The target was the protein with UniProt accession Q89AI5.

Target sequence: MLKTILAFDTSMSVCSISLLHKNRKYNIQKECRNNHTLYLLPMIHEILKKNHVSLNEINIIATSKGPGSFSGVRIALAVAQGISLGLNLPHVISLSTILIMAEQVWNNHKISKVLAIITVNKTSVYWIQYSRNFHGLWIKKSKAIILNLSKALEKILSLKKQWALVGNGWDKFPKNILKKIFITNITFPNSKYIISLISANSIYQKKEVLHKIIPIYLNER

Starting minibinder sequence: SDEIQELRDELQRLADRVEELKWKIFQLLQRINKGKLSPEIQDEIRQLAQLIRDLLQELQRLKERIDQLGSPDVRQLEDELKILLEEVEELKFYIQALQWTTRTNS

Backbone model:
């Protein structure tokens, strides 16, 4: 069976929808900022309509799971689960925002070493390093940690290897120091690299059942 | 003040209705037949969509009342209301996406 993949991401400032259908890839993107709720469903409708693909032709739904905007990630998961349930699909694929950006680095530059810095708040960032192996798997090369800005800068200055830089937290650091390491312009994910990850290795097709569905949203107040 | 307590009581009533909505949705999910949505289930999805719209309107009206006070004493209410609005918005998109599939499967 030919795979028809609907993938989308609303985890950061730019929202993107991607469709693989009959071995052709389509992508649309839009600056959403805080307006994820206004654009997600219309953009999914748009990409399907423009490419003459009906909802019921989709056999894989994939989205990002974060890190990123809490509401953006949650809305994308809710939409993915609602479509998946209505189409009787067994599950949703969800992939790390960081791996989506890392795969973009590989696609565009063939660089296999990625350092991600994601904004947590005014004074702290999320830090993690990945390296891509020959099988297309991204392997953690550091612990995922939250650092204050001064400790993160110390770690940056101590780096002895070149790393492609991804994430939205790099604007917190002096640009002259960052230019000495290696700088990419990948500050937000694009959902077309969700499809690239799924194609690169079958491990990314293994499903996280994210449907602790509606009960998951029963948070303490 | 009495006004702040009145707002807190209203927020609690709306929170209780949101919990009831979550349980109705959970029960519906247990009944959905693979590949087919019966007319009864389609009616329930429509009813849930309407309940969500009503709750969002009531939450928005409560937000306006809280904003009118402009007091630092309502900050906890503002935080709780924000969380509740986000929860209902997520439910809205879940049900809208599900409802969309019923139109294409008919």
């Amino acid at each position: 069976m030919l795979k028809t993949i609907l993938a989308f991401d609303t985890s950061m400032s730019v929202c993107s929808i991607s469709l693989l259908h009959k071995n052709r890839k389509y992508n649309i993107q839009k600056e959403c900022r805080n307006n994820h709720t206004l654009y997600l469903l219309p953009m999914i409708h748009e990409i399907l309509k423009k490419n003459h693909v009906s909802l019921n032709e989709i056999n894989i739904i994939a989205t990002s799971k974060g890190p990123g905007s809490f509401s953006g990630v949650r809305i994308a998961l809710a939409v993915a689960q609602g479509i998946s349930l209505g189409l009787n699909l067994p599950h949703v694929i969800s992939l790390s925002t960081i791996l989506i950006m890392a795969e973009q680095v590989w696609n565009n530059h063939k660089i296999s070493k990625v350092l991600a810095i994601i904004t947590v708040n005014k004074t702290s960032v999320y830090w993690i390093q990945y390296s891509r192996n020959f099988h297309g798997l991204w392997i953690k090369k550091s612990k995922a940690i939250i650092l204050n800005l001064s400790k993160a800068l110390e770690k940056i200055l101590s780096l002895k290897k070149q790393w492609a830089l991804v994430g939205n937290g790099w604007d917190k650091f002096p640009k002259n120091i960052l230019k000495k390491i290696f700088i990419t312009n990948i500050t937000f994910p694009n959902s077309k690299y969700i499809i690239s990850l799924i194609s690169a290795n079958s491990i990314y097709q293994k499903k996280e059942v994210l449907h602790k569905i509606i009960p998951i949203y029963l948070n303490e107040r | 003040s009495d006004e702040i307590q009145e707002l807190r009581d209203e927020l609690q009533r709306l929170a209780d209705r949101v919990e009831e909505l979550k349980w109705k949705i959970f029960q519906l999910l247990q009944r959905i037949n693979k590949g087919k949505l019966s007319p009864e289930i389609q009616d329930e999805i429509r009813q849930l969509a309407q309940l969500i719209r009503d709750l969002l309107q009531e939450l928005q009206r409560l937000k306006e009342r809280i904003d009118q006070l402009g007091s630092p004493d309502v900050r906890q209410l503002e935080d709780e209301l924000k969380i509740l609005l986000e929860e209902v918005e997520e439910l809205k998109f879940y049900i809208q996406a599900l409802q969309w599939t019923t139109r294409t499967n008919s």

All structures and effects on binding below are computed rather than measured, each verdict reflecting how a predicted interface was rated.

## Variant 1: positions 94 and 101

The starting design, the first template, received leucine in place of Tyr94 and alanine in place of Thr101, both in helix 3. Tyr94 had touched target Ala78, Gln81, Gly82, Ile213 and Ile214, while Thr101 lay against target Ile83, Gly86 and Leu87.

Computed binding went up sharply, and this variant became the template. Leu94 kept only target Ala78 and Gln81, and Ala101 kept all three neighbours. Binder Thr104 now reached target Leu55 and Asn56, and binder Asn105 reached target Leu87. Smaller side chains may have let the helix settle against this glycine-bearing surface, though neither change was tested alone.

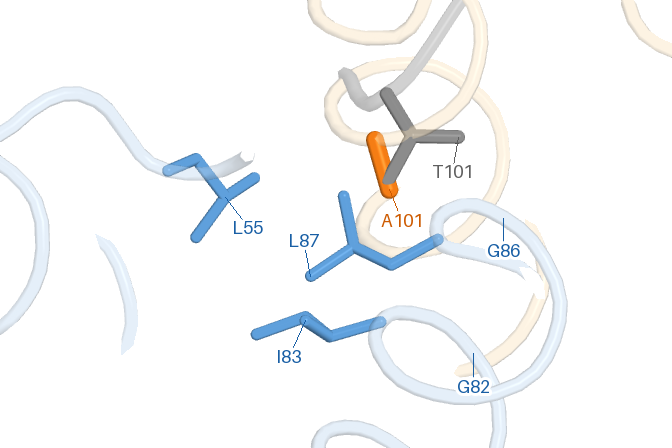
Alanine (orange) in place of binder Thr101 (gray), with target Leu55, Gly82, Ile83, Gly86 and Leu87 in blue. These views use one predicted model apiece and draw its polar contacts as dashes; a bond that most other predictions lack is treated as absent in the text.

## Variant 2: position 90

Leucine went in place of Glu90, a helix 3 residue that formed a salt bridge with target Arg74.

The score was essentially level, so the template stayed. Leu90 rested against target Arg74 and Ile75, and the added nonpolar contact may have just offset the lost charge pair.

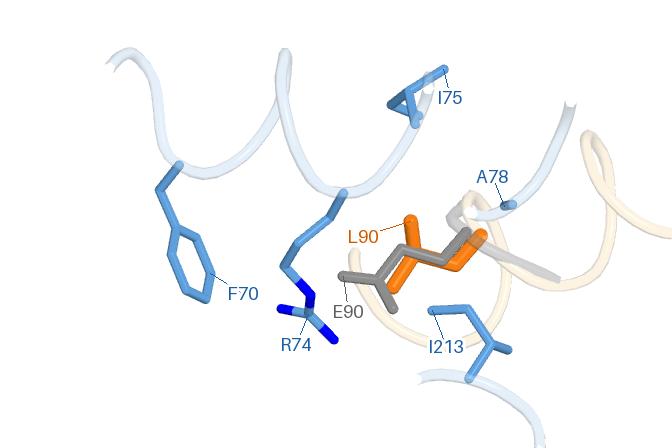
Leucine in place of binder Glu90, near target Phe70, Arg74, Ile75, Ala78 and Ile213.

## Variant 3: position 100

This variant had serine in place of Trp100, whose ring extended from helix 3 across target Leu41, Ile44, His45, Leu48 and Leu55.

It was far inferior by the score and was dropped. The binder could no longer be placed reliably, so there were no new contacts to trust. A small polar serine probably could not cover that largely hydrophobic patch.

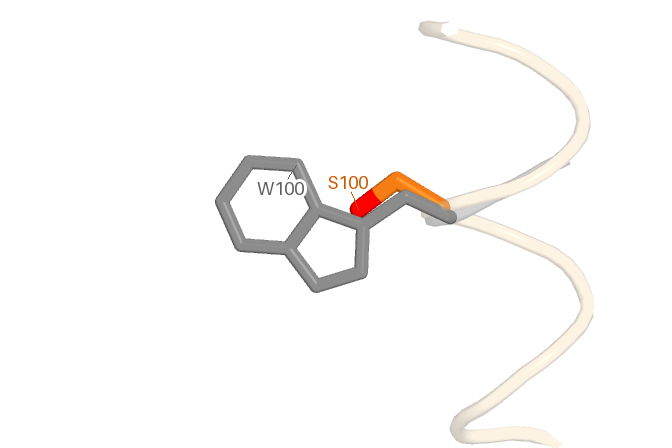
Serine in place of binder Trp100, with the old binder overlaid on the new pose and no target residue near enough to draw.

## Variant 4: position 90

Next came isoleucine in place of Glu90, again removing the carboxylate paired with target Arg74.

Computed binding went up, and the change was carried forward. Ile90 touched target Arg74 and Ile75, while in helix 1 binder Lys22 met target Leu218 and binder Phe26 met target Pro215. Leucine had reached the same two neighbours without benefit, so hydrophobicity alone was no explanation. Isoleucine's branch near the backbone may have fitted better.

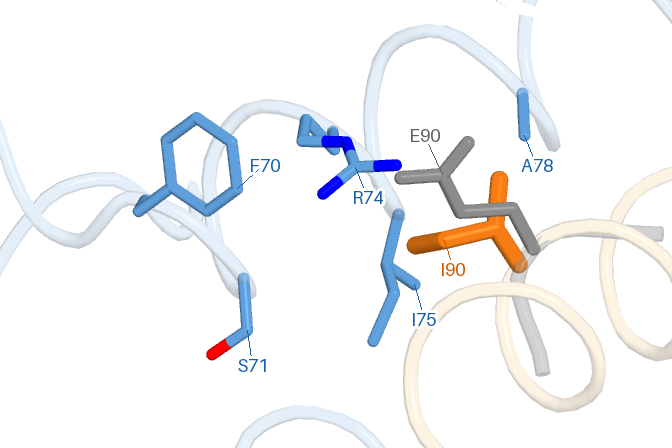
Isoleucine in place of binder Glu90, beside target Phe70, Ser71, Arg74, Ile75 and Ala78.

## Variant 5: position 104

Near the end of helix 3, glutamine was put in place of Thr104, which had contacted target Leu55 and Asn56.

Computed binding hardly moved, and threonine was retained. Gln104 still touched target Leu55 and made a backbone hydrogen bond to target Asn56. Such a bond need not depend on the side chain, which may be why the longer residue offered no advantage.

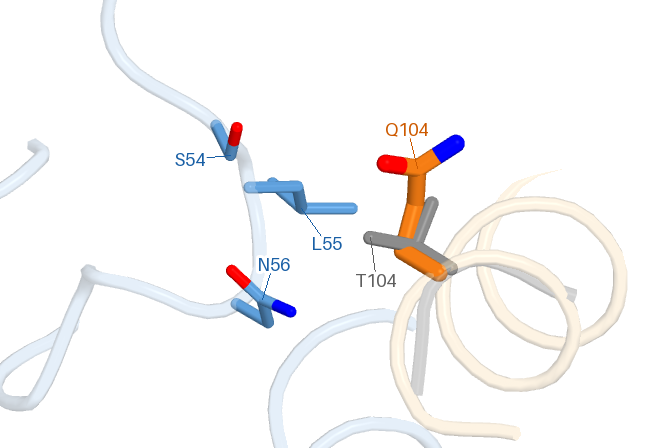
Glutamine in place of binder Thr104, with target Ser54, Leu55 and Asn56.

## Variant 6: position 93

Here the change was glutamate in place of Phe93, a helix 3 ring lying against target Thr37, Leu41, Ile75 and Val79.

The variant scored about even with the template and was not adopted. Glu93 kept only target Thr37 and Ile75, while binder Asp16 gained a salt bridge to target Arg221. Either the ring contributed less than its contacts suggested, or adjustments elsewhere compensated.

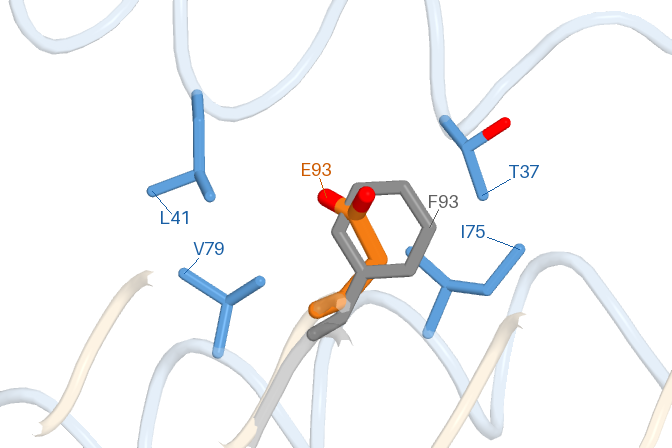
Glutamate in place of binder Phe93, among target Thr37, Leu41, Ile75 and Val79.

## Variant 7: position 93

Lysine in place of Phe93 brought the opposite charge to the same mostly nonpolar patch.

Again computed binding held steady, leaving the template as it was. Lys93 touched target Thr37 and Ile75 and hydrogen-bonded to the backbone of that threonine. Tolerance of both charges suggested a site partly open to solvent.

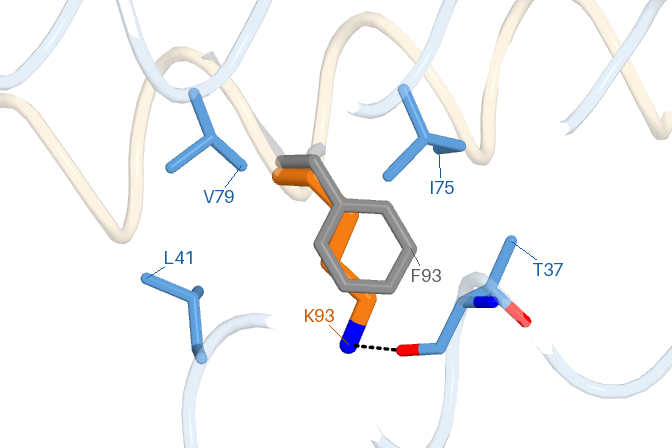
Lysine in place of binder Phe93, with target Thr37, Leu41, Ile75 and Val79.

## Variant 8: position 93

Glutamine in place of Phe93 set a neutral amide where the ring had met target Thr37 and its hydrophobic neighbours.

Slightly superior by the score, this became the template. Gln93 touched only target Thr37, which also gained a hydrogen bond from binder Glu89. That polar arrangement may have helped a little, and the aromatic ring again appeared dispensable.

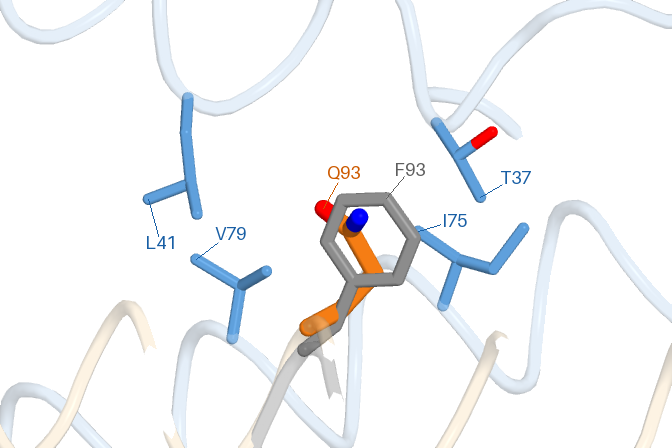
Glutamine in place of binder Phe93, shown with target Thr37, Leu41, Ile75 and Val79.

## Variant 9: positions 33, 96 and 98

This variant combined methionine in place of Asn33 in helix 1 with leucine in place of Gln96 and glutamine in place of Leu98 in helix 3. Asn33 had touched target Leu85, Gln96 had grazed target Leu41, and Leu98 had covered target Gly82 and Leu85.

Computed binding went down slightly, and none of the changes was kept. Met33 met target Leu210 instead, Leu96 remained marginal, and Gln98 retained only target Gly82. Poorer coverage of target Leu85 was a plausible cause, but the changes could not be separated.

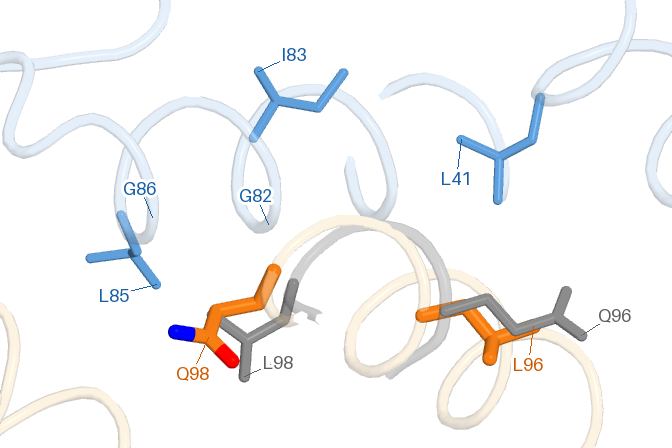
Glutamine in place of binder Leu98 and leucine in place of binder Gln96, with target Leu41, Gly82, Ile83, Leu85 and Gly86.

## Variant 10: positions 29, 90 and 93

The binder received isoleucine in place of Leu29 in helix 1, along with phenylalanine in place of Ile90 and threonine in place of Gln93. The old residues had touched target Leu85, Arg74 and Thr37, respectively.

The result was inferior by the score, so the template stood. Ile29 added target Ile213 and Ile214, Phe90 added target Ala78 and Pro215, and Thr93 shifted to target Ile75 and Ala78. Meanwhile, binder Ile32 lost target Leu85 and binder Glu89 lost target Thr37. Together the changes may have nudged the helices into a poorer fit despite the new contacts.

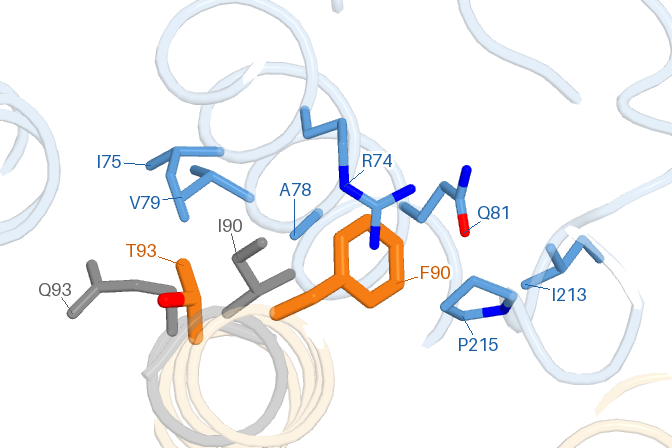
Phenylalanine in place of binder Ile90 and threonine in place of binder Gln93, near target Arg74, Ile75, Ala78 and Pro215.

## Variant 11: positions 23, 33 and 86

Helix 1 took glutamine in place of Trp23 and serine in place of Asn33, and helix 3 took serine in place of Glu86. Only Asn33 had made a consistent contact, with target Leu85.

Computed binding edged up, and all three changes entered the template. Gln23 had no stable partner, Ser33 brushed target Leu85 and Lys212, and Ser86 just reached target Ser71. These faint contacts did not explain the gain, which came despite the loss of the hydrogen bond between binder Glu89 and target Thr37.

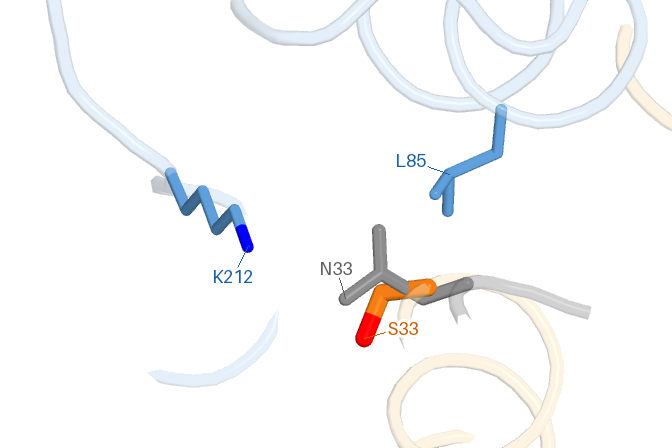
Serine in place of binder Asn33, beside target Leu85 and Lys212.

## Variant 12: position 25

Arginine went in place of Ile25, a helix 1 residue with no persistent target contact in the template.

This variant proved slightly inferior by the score and was set aside. Arg25 found no steady partner either. Binder Lys22 lost target Leu218, while binder Glu87 gained a salt bridge to target Arg74. The effect was presumably indirect, perhaps through the packing of the binder's own helices.

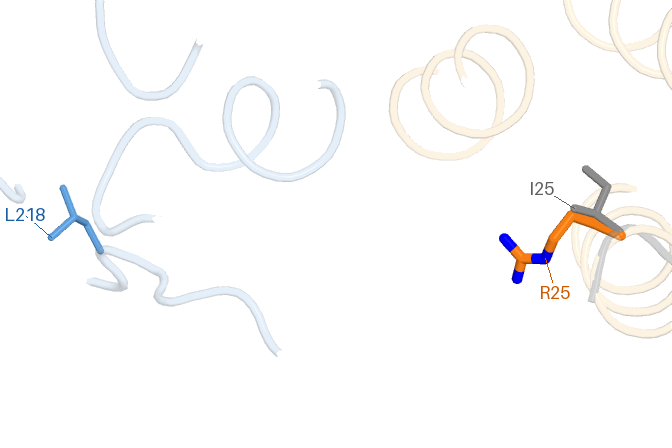
Arginine in place of binder Ile25, with target Leu218.

## Variant 13: positions 22, 87 and 97

The changes were tryptophan in place of Lys22 in helix 1, plus aspartate in place of Glu87 and tyrosine in place of Ala97 in helix 3. Lys22 had leaned on target Leu218, Glu87 had skimmed target Arg221, and Ala97 had sat against target Val79 and Gly82.

Computed binding went down steeply, and the template was retained. The predicted placement was too uncertain to read contacts from. A tyrosine probably lacked room where a methyl group had faced the target helix, although the other changes may have contributed.

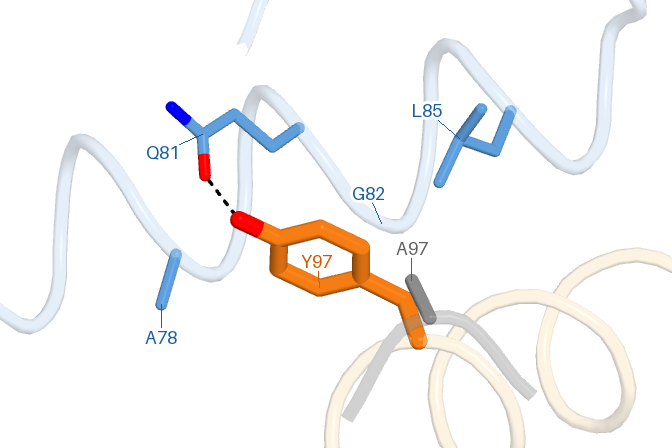
Tyrosine in place of binder Ala97, with the old binder overlaid on the new pose, near target Ala78, Gln81, Gly82 and Leu85.

## Variant 14: position 26

Leucine was put in place of Phe26, which rested on target Pro215 from helix 1.

The score barely changed, and phenylalanine stayed. Leu26 touched the same proline, suggesting that a nonpolar side chain sufficed without being aromatic.

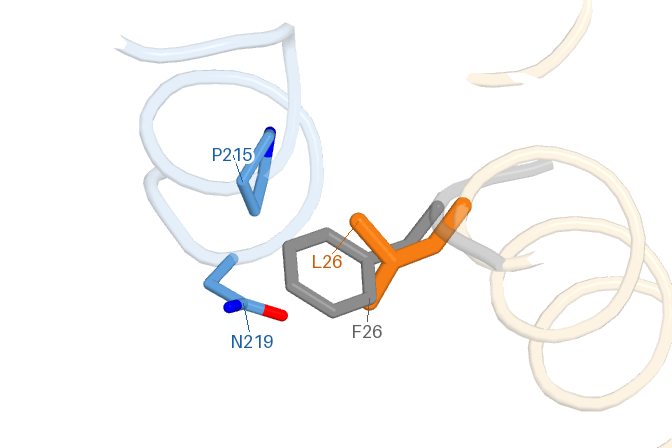
Leucine in place of binder Phe26, with target Pro215 and Asn219.

## The best design and what the target favors

Variant 11 was the best overall and far superior to the start by the score. It carried Gln23, Ser33, Ser86, Ile90, Gln93, Leu94 and Ala101, and its interface was predicted with confidence.

Final sequence: SDEIQELRDELQRLADRVEELKQKIFQLLQRISKGKLSPEIQDEIRQLAQLIRDLLQELQRLKERIDQLGSPDVRQLEDELKILLSEVEILKQLIQALQWATRTNS

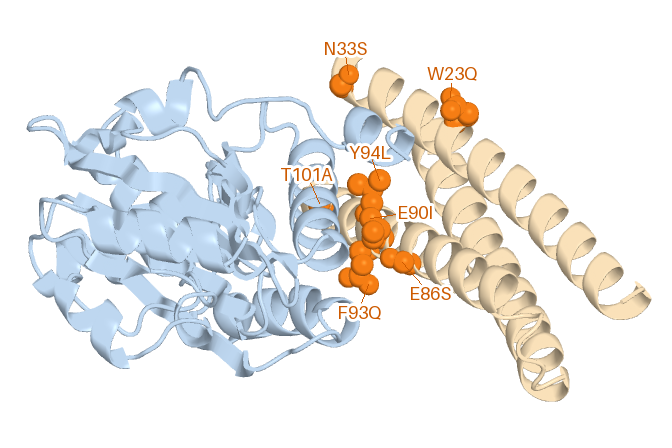
The final complex, with the target pale blue, the binder pale orange and side chains that differ from the start as orange spheres.

The predictions favored an interface carried mainly by binder helix 3. Its clearest requirement was a large hydrophobic residue, Trp100, over target Leu41, Ile44, His45, Leu48 and Leu55. Along the target stretch from Ala78 to Leu87, the preferred binder had alanines at 97 and 101 and leucines at 94 and 98, though these positions were varied only in combinations. Isoleucine did best at binder position 90, beside target Arg74. Binder position 93 was permissive, with glutamine slightly ahead. Helix 1 added nonpolar cover, with Leu29 and Ile32 on target Leu85 and either phenylalanine or leucine at 26 on target Pro215.

The predictions argued strongly against a small polar residue at binder position 100 and mildly against arginine at 25. With less certainty, they disfavored bulk at 97, an aromatic ring at 90 and a polar residue at 98. Extra contacts, hydrogen bonds and salt bridges did not reliably raise computed binding, and a close fit of helix 3 appeared to matter more.